Scientist: The site on Xre, an HTH-type transcriptional regulator from Moorella, mixes leucines with acidic and basic side chains. How does a nanobody cover the greasy part while satisfying the charges around it?

The target is: MVNFMRNEKMYQLRRERGLTQKKVAMAVGITQSAYAMIERGRRYPRKDTMKKLADFFGLTVDELFFDEN

The starting nanobody is: EVQLLESGGGLVQPGGSLRLSCAASGFTFSAYGMSWVRQAPGKGPEWVSGILIFSGKAYYADSVKGRFTISRDNSKNTLYLQMNSLRAEDTAVYYCARVETFSELMSTDPKYRGQGTLVTVSS

The two are predicted to dock like this:
Amino acid sequence: MVNFMRNEKMYQLRRERGLTQKKVAMAVGITQSAYAMIERGRRYPRKDTMKKLADFFGLTVDELFFDEN
Amino acid sequence: EVQLLESGGGLVQPGGSLRLSCAASGFTFSAYGMSWVRQAPGKGPEWVSGILIFSGKAYYADSVKGRFTISRDNSKNTLYLQMNSLRAEDTAVYYCARVETFSELMSTDPKYRGQGTLVTVSS
């Protein structure tokens, strides 16, 4: 599925915590390129990756990926 | 450096109310969930409540549901715990904590916590 919208919550949290895309990618076990595409809304993450990202950022999967605002 | 400073503890009679505050500094407060953990004299720590970042969704231990309300004010970098209908078993040192990951929301051993504020509920 093509997604043209940045994941604003994930982008905001990463920036506010002073983290690079590389650092987040390493923490959840994916490539920096994969993380960048997920953050920019160009790649839909697998279920296990969604769980790891949500946990890393201190949110539920619903809050990070499915709830608006 | 992460700093958390609790205040508002004191002596109160059963049925009374207190409001605890936690002043946060050294990190972007709005980017983290927060929690309260308490430790009664001679007992192990107990998770009390936690609050998530965006929606402010709040979670409570069964022992405090309906009596305690967690809240935050991101503009003041402050976490609050409103405690109503206090009971003797609520007597404890209350610690403010930063939630590192969602799986640690209910942790009784948080990485970052303050020095605590004493709440005593006694006749």

Colleague: Every structure and binding outcome here comes from computational prediction, with no experimental measurement behind it. Numbering runs sequentially along each chain, without an antibody scheme. Initially, the binder's CDR1 loop meets target Glu16 and Arg17. CDR2 lays Ile53 and Phe54 against target Leu13 and Leu59, while its Ser55 hydrogen-bonds to target Glu63. CDR3 holds target Asp55 and the loop from Gly58 to Thr60.

Scientist: How would Glu100 to Ile change the binder's engagement?

Colleague: It greatly weakens predicted engagement. This CDR3 glutamate only grazes target Arg17 and Phe56, yet the candidate cannot be placed reliably. Losing a negative charge near the arginine may matter, though such light contacts don't establish that.

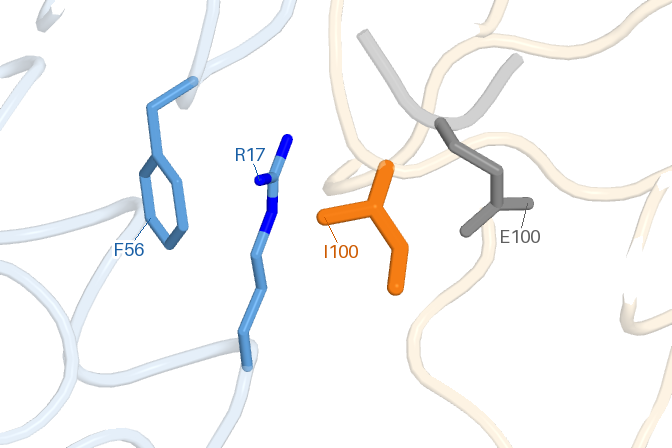
Glu100 to Ile near target Arg17 and Phe56, with the old side chain gray, the new one orange and target residues blue. Throughout, dashed lines are the polar contacts of just the one model drawn; the text follows the consensus of the predictions, so the two can differ.

Scientist: I'm deciding whether to order Ala31 to Trp. Does it bind better or worse than the starting design, our incumbent?

Colleague: Worse; predicted binding drops sharply. In CDR1, Ala31 hydrogen-bonds through its backbone to target Arg17. With tryptophan, no dependable binding arrangement emerges, perhaps because a backbone so close to the target leaves little room for an indole.

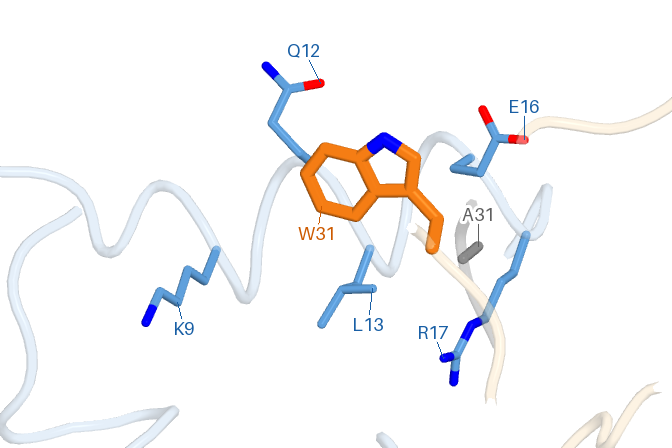
Ala31 to Trp, with target Leu13, Glu16 and Arg17.

Scientist: Is Ile53 to Arg predicted to be the better binder?

Colleague: No, predicted far worse. Ile53 rests against target Leu13 and Leu59, and the arginine candidate's placement is uncertain. Burying a charge among those leucines is probably costly.

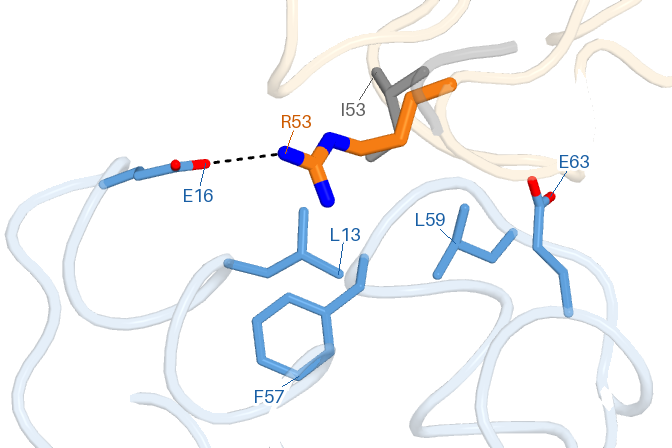
Ile53 to Arg, with target Leu13, Leu59 and Glu63.

Scientist: True or false: Thr28 to Ser with Thr101 to Asp would boost affinity.

Colleague: False; predicted affinity falls steeply, and the docking becomes unreliable. Binder Thr28 touches target Glu16 and hydrogen-bonds to its backbone, while binder Thr101 lies against target Asp55. Serine gives up a methyl group and aspartate could repel Asp55, but their effects aren't separated.

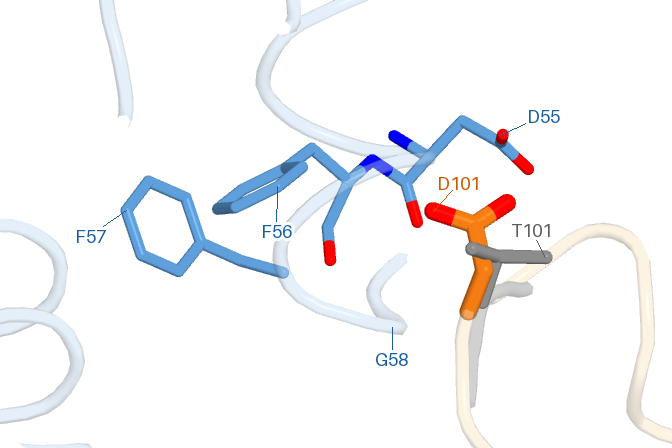
Thr101 to Asp, overlaid on the earlier design's pose, near target Asp55 and Phe56.

Scientist: Does Leu52 to Arg with Glu104 to Ala bind less well than the incumbent?

Colleague: No, it is predicted to bind better. In CDR2, Leu52 only brushes target Gly58 and Glu63, whereas Arg52 forms a salt bridge with Glu63. Binder position 104 has no lasting target contact either way. The charge pair is a plausible explanation, although this candidate doesn't isolate it. Both mutations carry forward in the new incumbent.

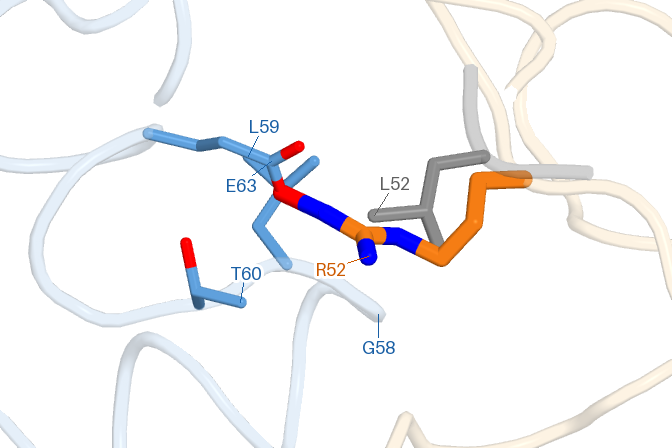
Leu52 to Arg, with target Gly58, Thr60 and Glu63.

Scientist: Tighter or looser after Arg52 to Leu with Phe102 to Asn?

Colleague: Much looser in the prediction, with no trustworthy placement. Leucine cannot keep the salt bridge. In CDR3, Phe102 covers target Gly58, Leu59 and Thr60 while its backbone hydrogen-bonds to Asp55, and a small, polar asparagine may cover that loop poorly. Either loss could contribute.

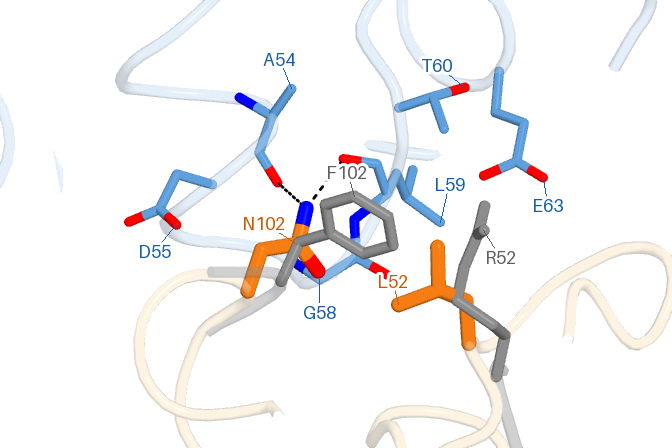
Phe102 to Asn and Arg52 to Leu, with target Asp55, Leu59 and Glu63.

Scientist: How would Arg52 to Leu with Pro110 to Gly change engagement?

Colleague: It weakens modelled engagement. The salt bridge gives way to glancing contacts with target Gly58, Thr60 and Glu63. Binder position 110 makes no consistent target contact before or after, though glycine could alter CDR3's flexibility.

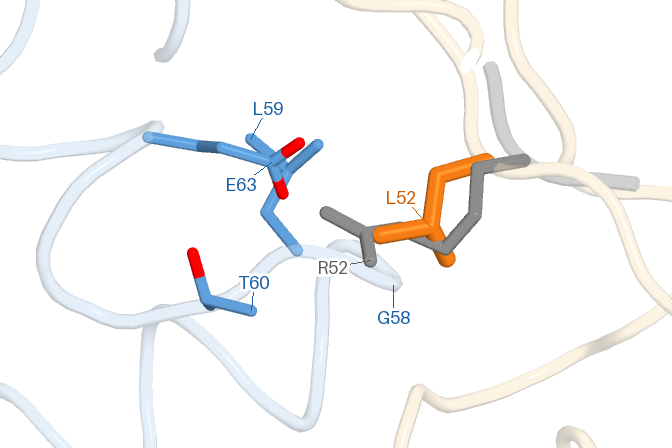
Arg52 to Leu beside target Gly58, Thr60 and Glu63.

Scientist: Suppose I order Ser30 to Ala with Tyr32 to Thr. Better or worse?

Colleague: Worse; predicted binding drops a long way, leaving the complex ill-defined. In CDR1, Ser30 hardly reaches target Glu16, but Tyr32 leans on target Arg17. Threonine lacks the broad ring that suits an arginine, which may matter, though the blame can't be divided.

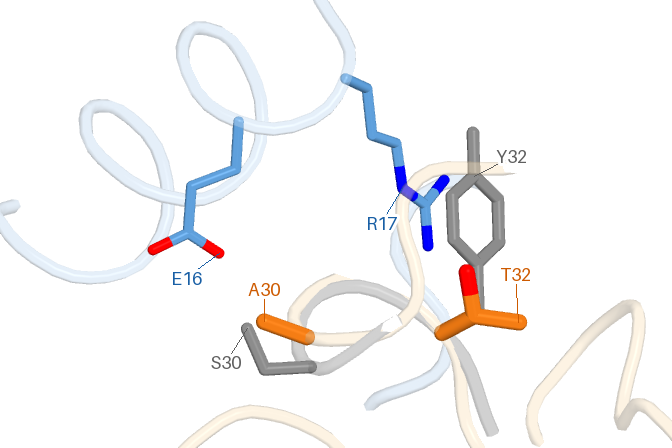
Tyr32 to Thr and Ser30 to Ala, with target Glu16 and Arg17.

Scientist: Is Ser30 to Tyr predicted to be the better binder?

Colleague: No, predicted worse. Tyrosine turns a faint touch on target Glu16 into packing and a hydrogen bond, so the contacts don't explain the decline. An added interaction need not be a net gain.

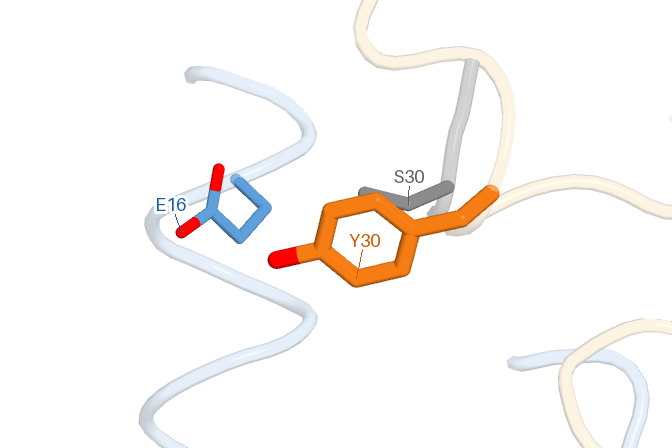
Ser30 to Tyr beside target Glu16.

Scientist: True or false: Ala31 to Asp with Tyr32 to Glu would raise affinity.

Colleague: False; computed affinity goes far down. Acids might seem suited to target Arg17, but this candidate finds no convincing fit. The incumbent holds that arginine with Ala31's backbone and Tyr32's packing. Perhaps charge cannot replace that shape, and neighbouring target Glu16 may repel the acids.

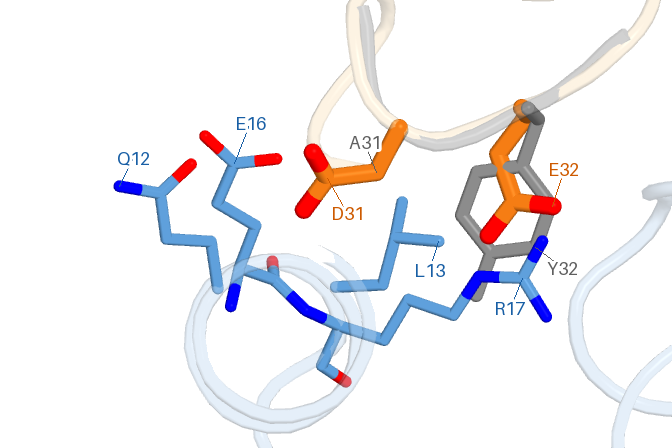
Ala31 to Asp and Tyr32 to Glu, overlaid on the earlier design's pose, near target Glu16 and Arg17.

Scientist: Does Phe102 to Tyr with Ser103 to Arg bind less well than the incumbent?

Colleague: Yes, far less well by prediction. Tyr102 keeps the backbone hydrogen bonds and loop contacts. Arg103 keeps its backbone bond to target Asp55, trading serine's side-chain hydrogen bond for packing and a salt bridge. Nothing there clearly explains the loss, though burying a hydroxyl or accommodating arginine could carry a cost.

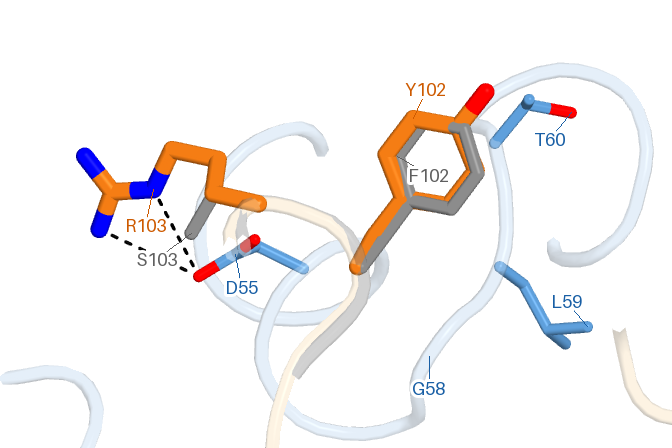
Phe102 to Tyr and Ser103 to Arg, with target Asp55, Gly58, Leu59 and Thr60.

Scientist: Tighter or looser after Arg52 to Lys?

Colleague: Looser, as modelled. Lysine still forms a salt bridge with target Glu63, so charge seems to be only part of the requirement. Arginine's longer reach and flat guanidinium group may meet the carboxylate with better geometry.

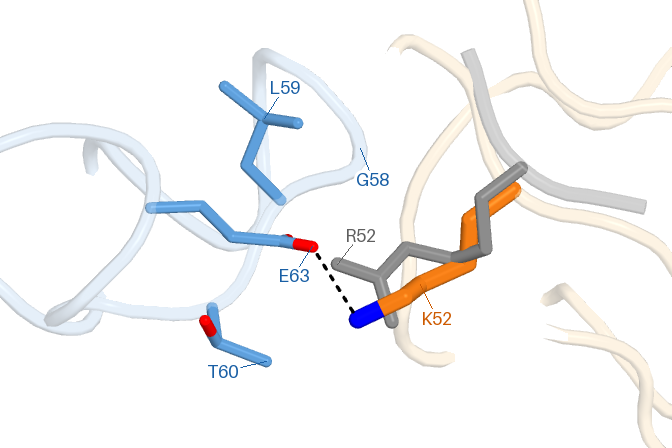
Arg52 to Lys, with target Gly58, Thr60 and Glu63.

Scientist: What would Ile53 to Val with Thr101 to Ser do to engagement?

Colleague: The pair weakens predicted engagement. Val53 retains target Leu59 but loses Leu13, while Ser101 still touches target Asp55. Elsewhere, binder Ala31 and Phe54 gain contacts with target Glu16 and Gln12 respectively, and binder Ser55 regains its hydrogen bond to target Glu63. Thinner hydrophobic coverage may outweigh those gains, but neither mutation is isolated.

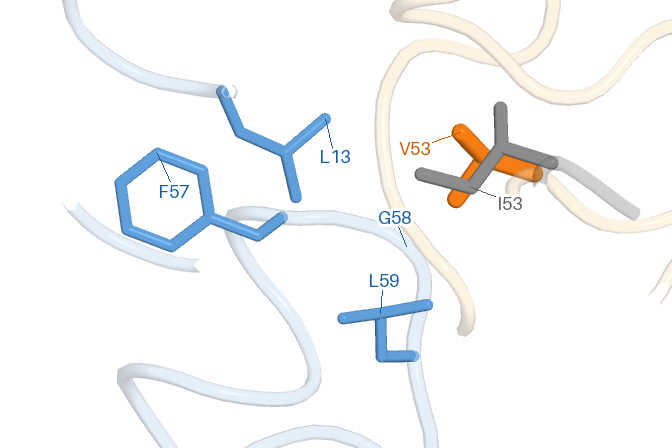
Ile53 to Val, with target Leu13 and Leu59.

Scientist: I'm weighing an order for Phe102 to Leu. Better or worse than the incumbent?

Colleague: Better; predicted binding improves, and Leu102 joins Arg52 and Ala104 in the incumbent. It keeps the backbone hydrogen bonds to target Asp55 and still covers Gly58, Leu59 and Thr60. Unchanged contacts leave the gain unexplained, though a compact hydrophobic side chain may fit that loop more comfortably.

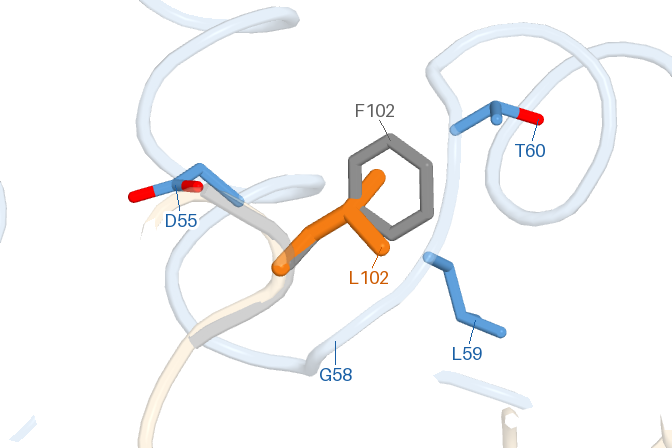
Phe102 to Leu, with target Asp55, Gly58, Leu59 and Thr60.

Scientist: Is Gly33 to Ala with Arg52 to Leu predicted to be the better binder?

Colleague: No, predicted much worse, with its position on the target unresolved. Target Glu63 loses its salt-bridge partner. Binder Gly33 has no persistent target contact, so any effect of the added methyl may come through CDR1's shape.

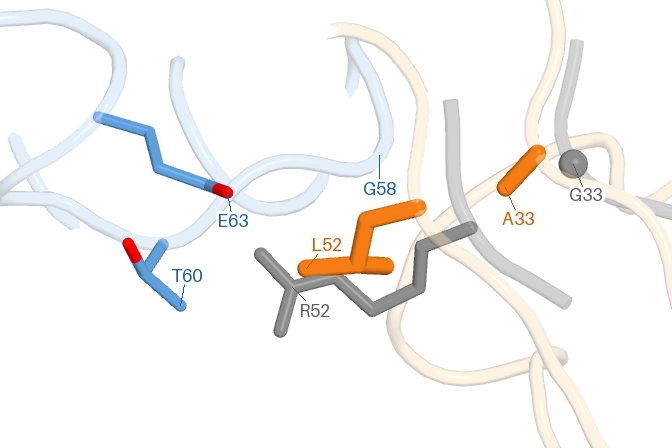
Arg52 to Leu and Gly33 to Ala, with target Gly58, Thr60 and Glu63.

Scientist: True or false: Arg52 to Leu alone would boost affinity.

Colleague: False; expected affinity drops heavily. Leucine merely skims target Gly58 and Glu63, and binder Leu102 loses contact with target Leu59. Binder Ser55 recovers its hydrogen bond to Glu63, apparently a poor substitute for the salt bridge. This isolates Arg52's value and suggests it also helps seat CDR3.

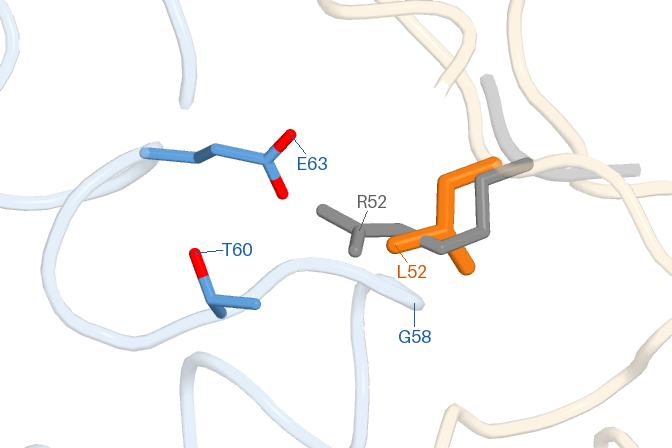
Arg52 to Leu near target Gly58, Thr60 and Glu63.

Scientist: Does Tyr32 to Gln bind less well than the incumbent?

Colleague: Yes, it is predicted to bind far less well. Glutamine still lies against target Arg17, so contact alone doesn't account for the difference. A rigid aromatic face probably supports the arginine better than a flexible amide, consistent with the candidates carrying threonine or glutamate here.

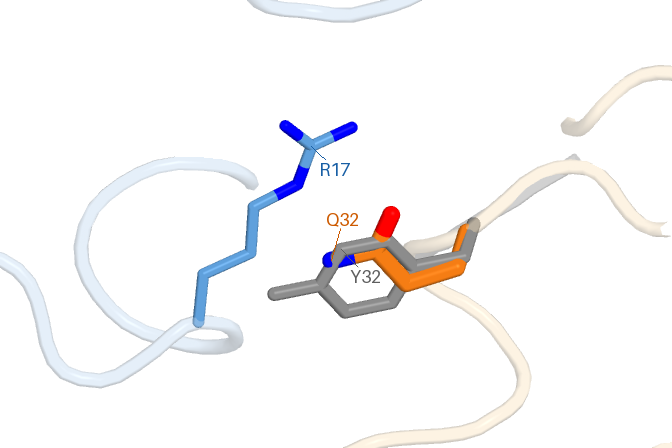
Tyr32 to Gln beside target Arg17.

Scientist: Which design comes out best overall?

Colleague: The one carrying Leu52 to Arg, Phe102 to Leu and Glu104 to Ala. It is predicted to bind far better than the start, with a confidently modelled interface.

Its sequence is: EVQLLESGGGLVQPGGSLRLSCAASGFTFSAYGMSWVRQAPGKGPEWVSGIRIFSGKAYYADSVKGRFTISRDNSKNTLYLQMNSLRAEDTAVYYCARVETLSALMSTDPKYRGQGTLVTVSS

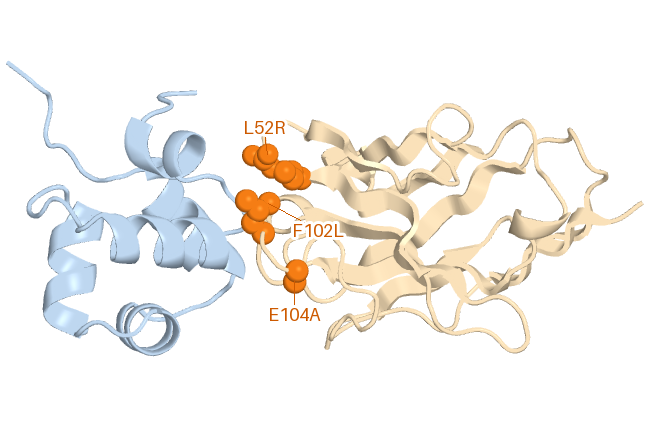
The whole final complex, with the target pale blue, the binder pale orange and side chains that differ from the start as orange spheres.

Scientist: So what does this target want from a binder?

Colleague: In CDR2, the predictions favor arginine at 52, over lysine or leucine, to pair with target Glu63, beside hydrophobic Ile53 and Phe54 covering target Leu13 and Leu59. In CDR3, they favor leucine at 102 against the target's loop, with its backbone and Ser103 hydrogen-bonding to target Asp55. In CDR1, they favor small Ala31 and aromatic Tyr32 at target Arg17, with Thr28 meeting target Glu16.

They discourage bulky rings at binder positions 30 and 31, arginine at 53, and isoleucine in place of Glu100. Adding acids near target Glu16 or Asp55 also looks unfavorable, as does shortening Ile53, although that evidence comes only from paired mutations.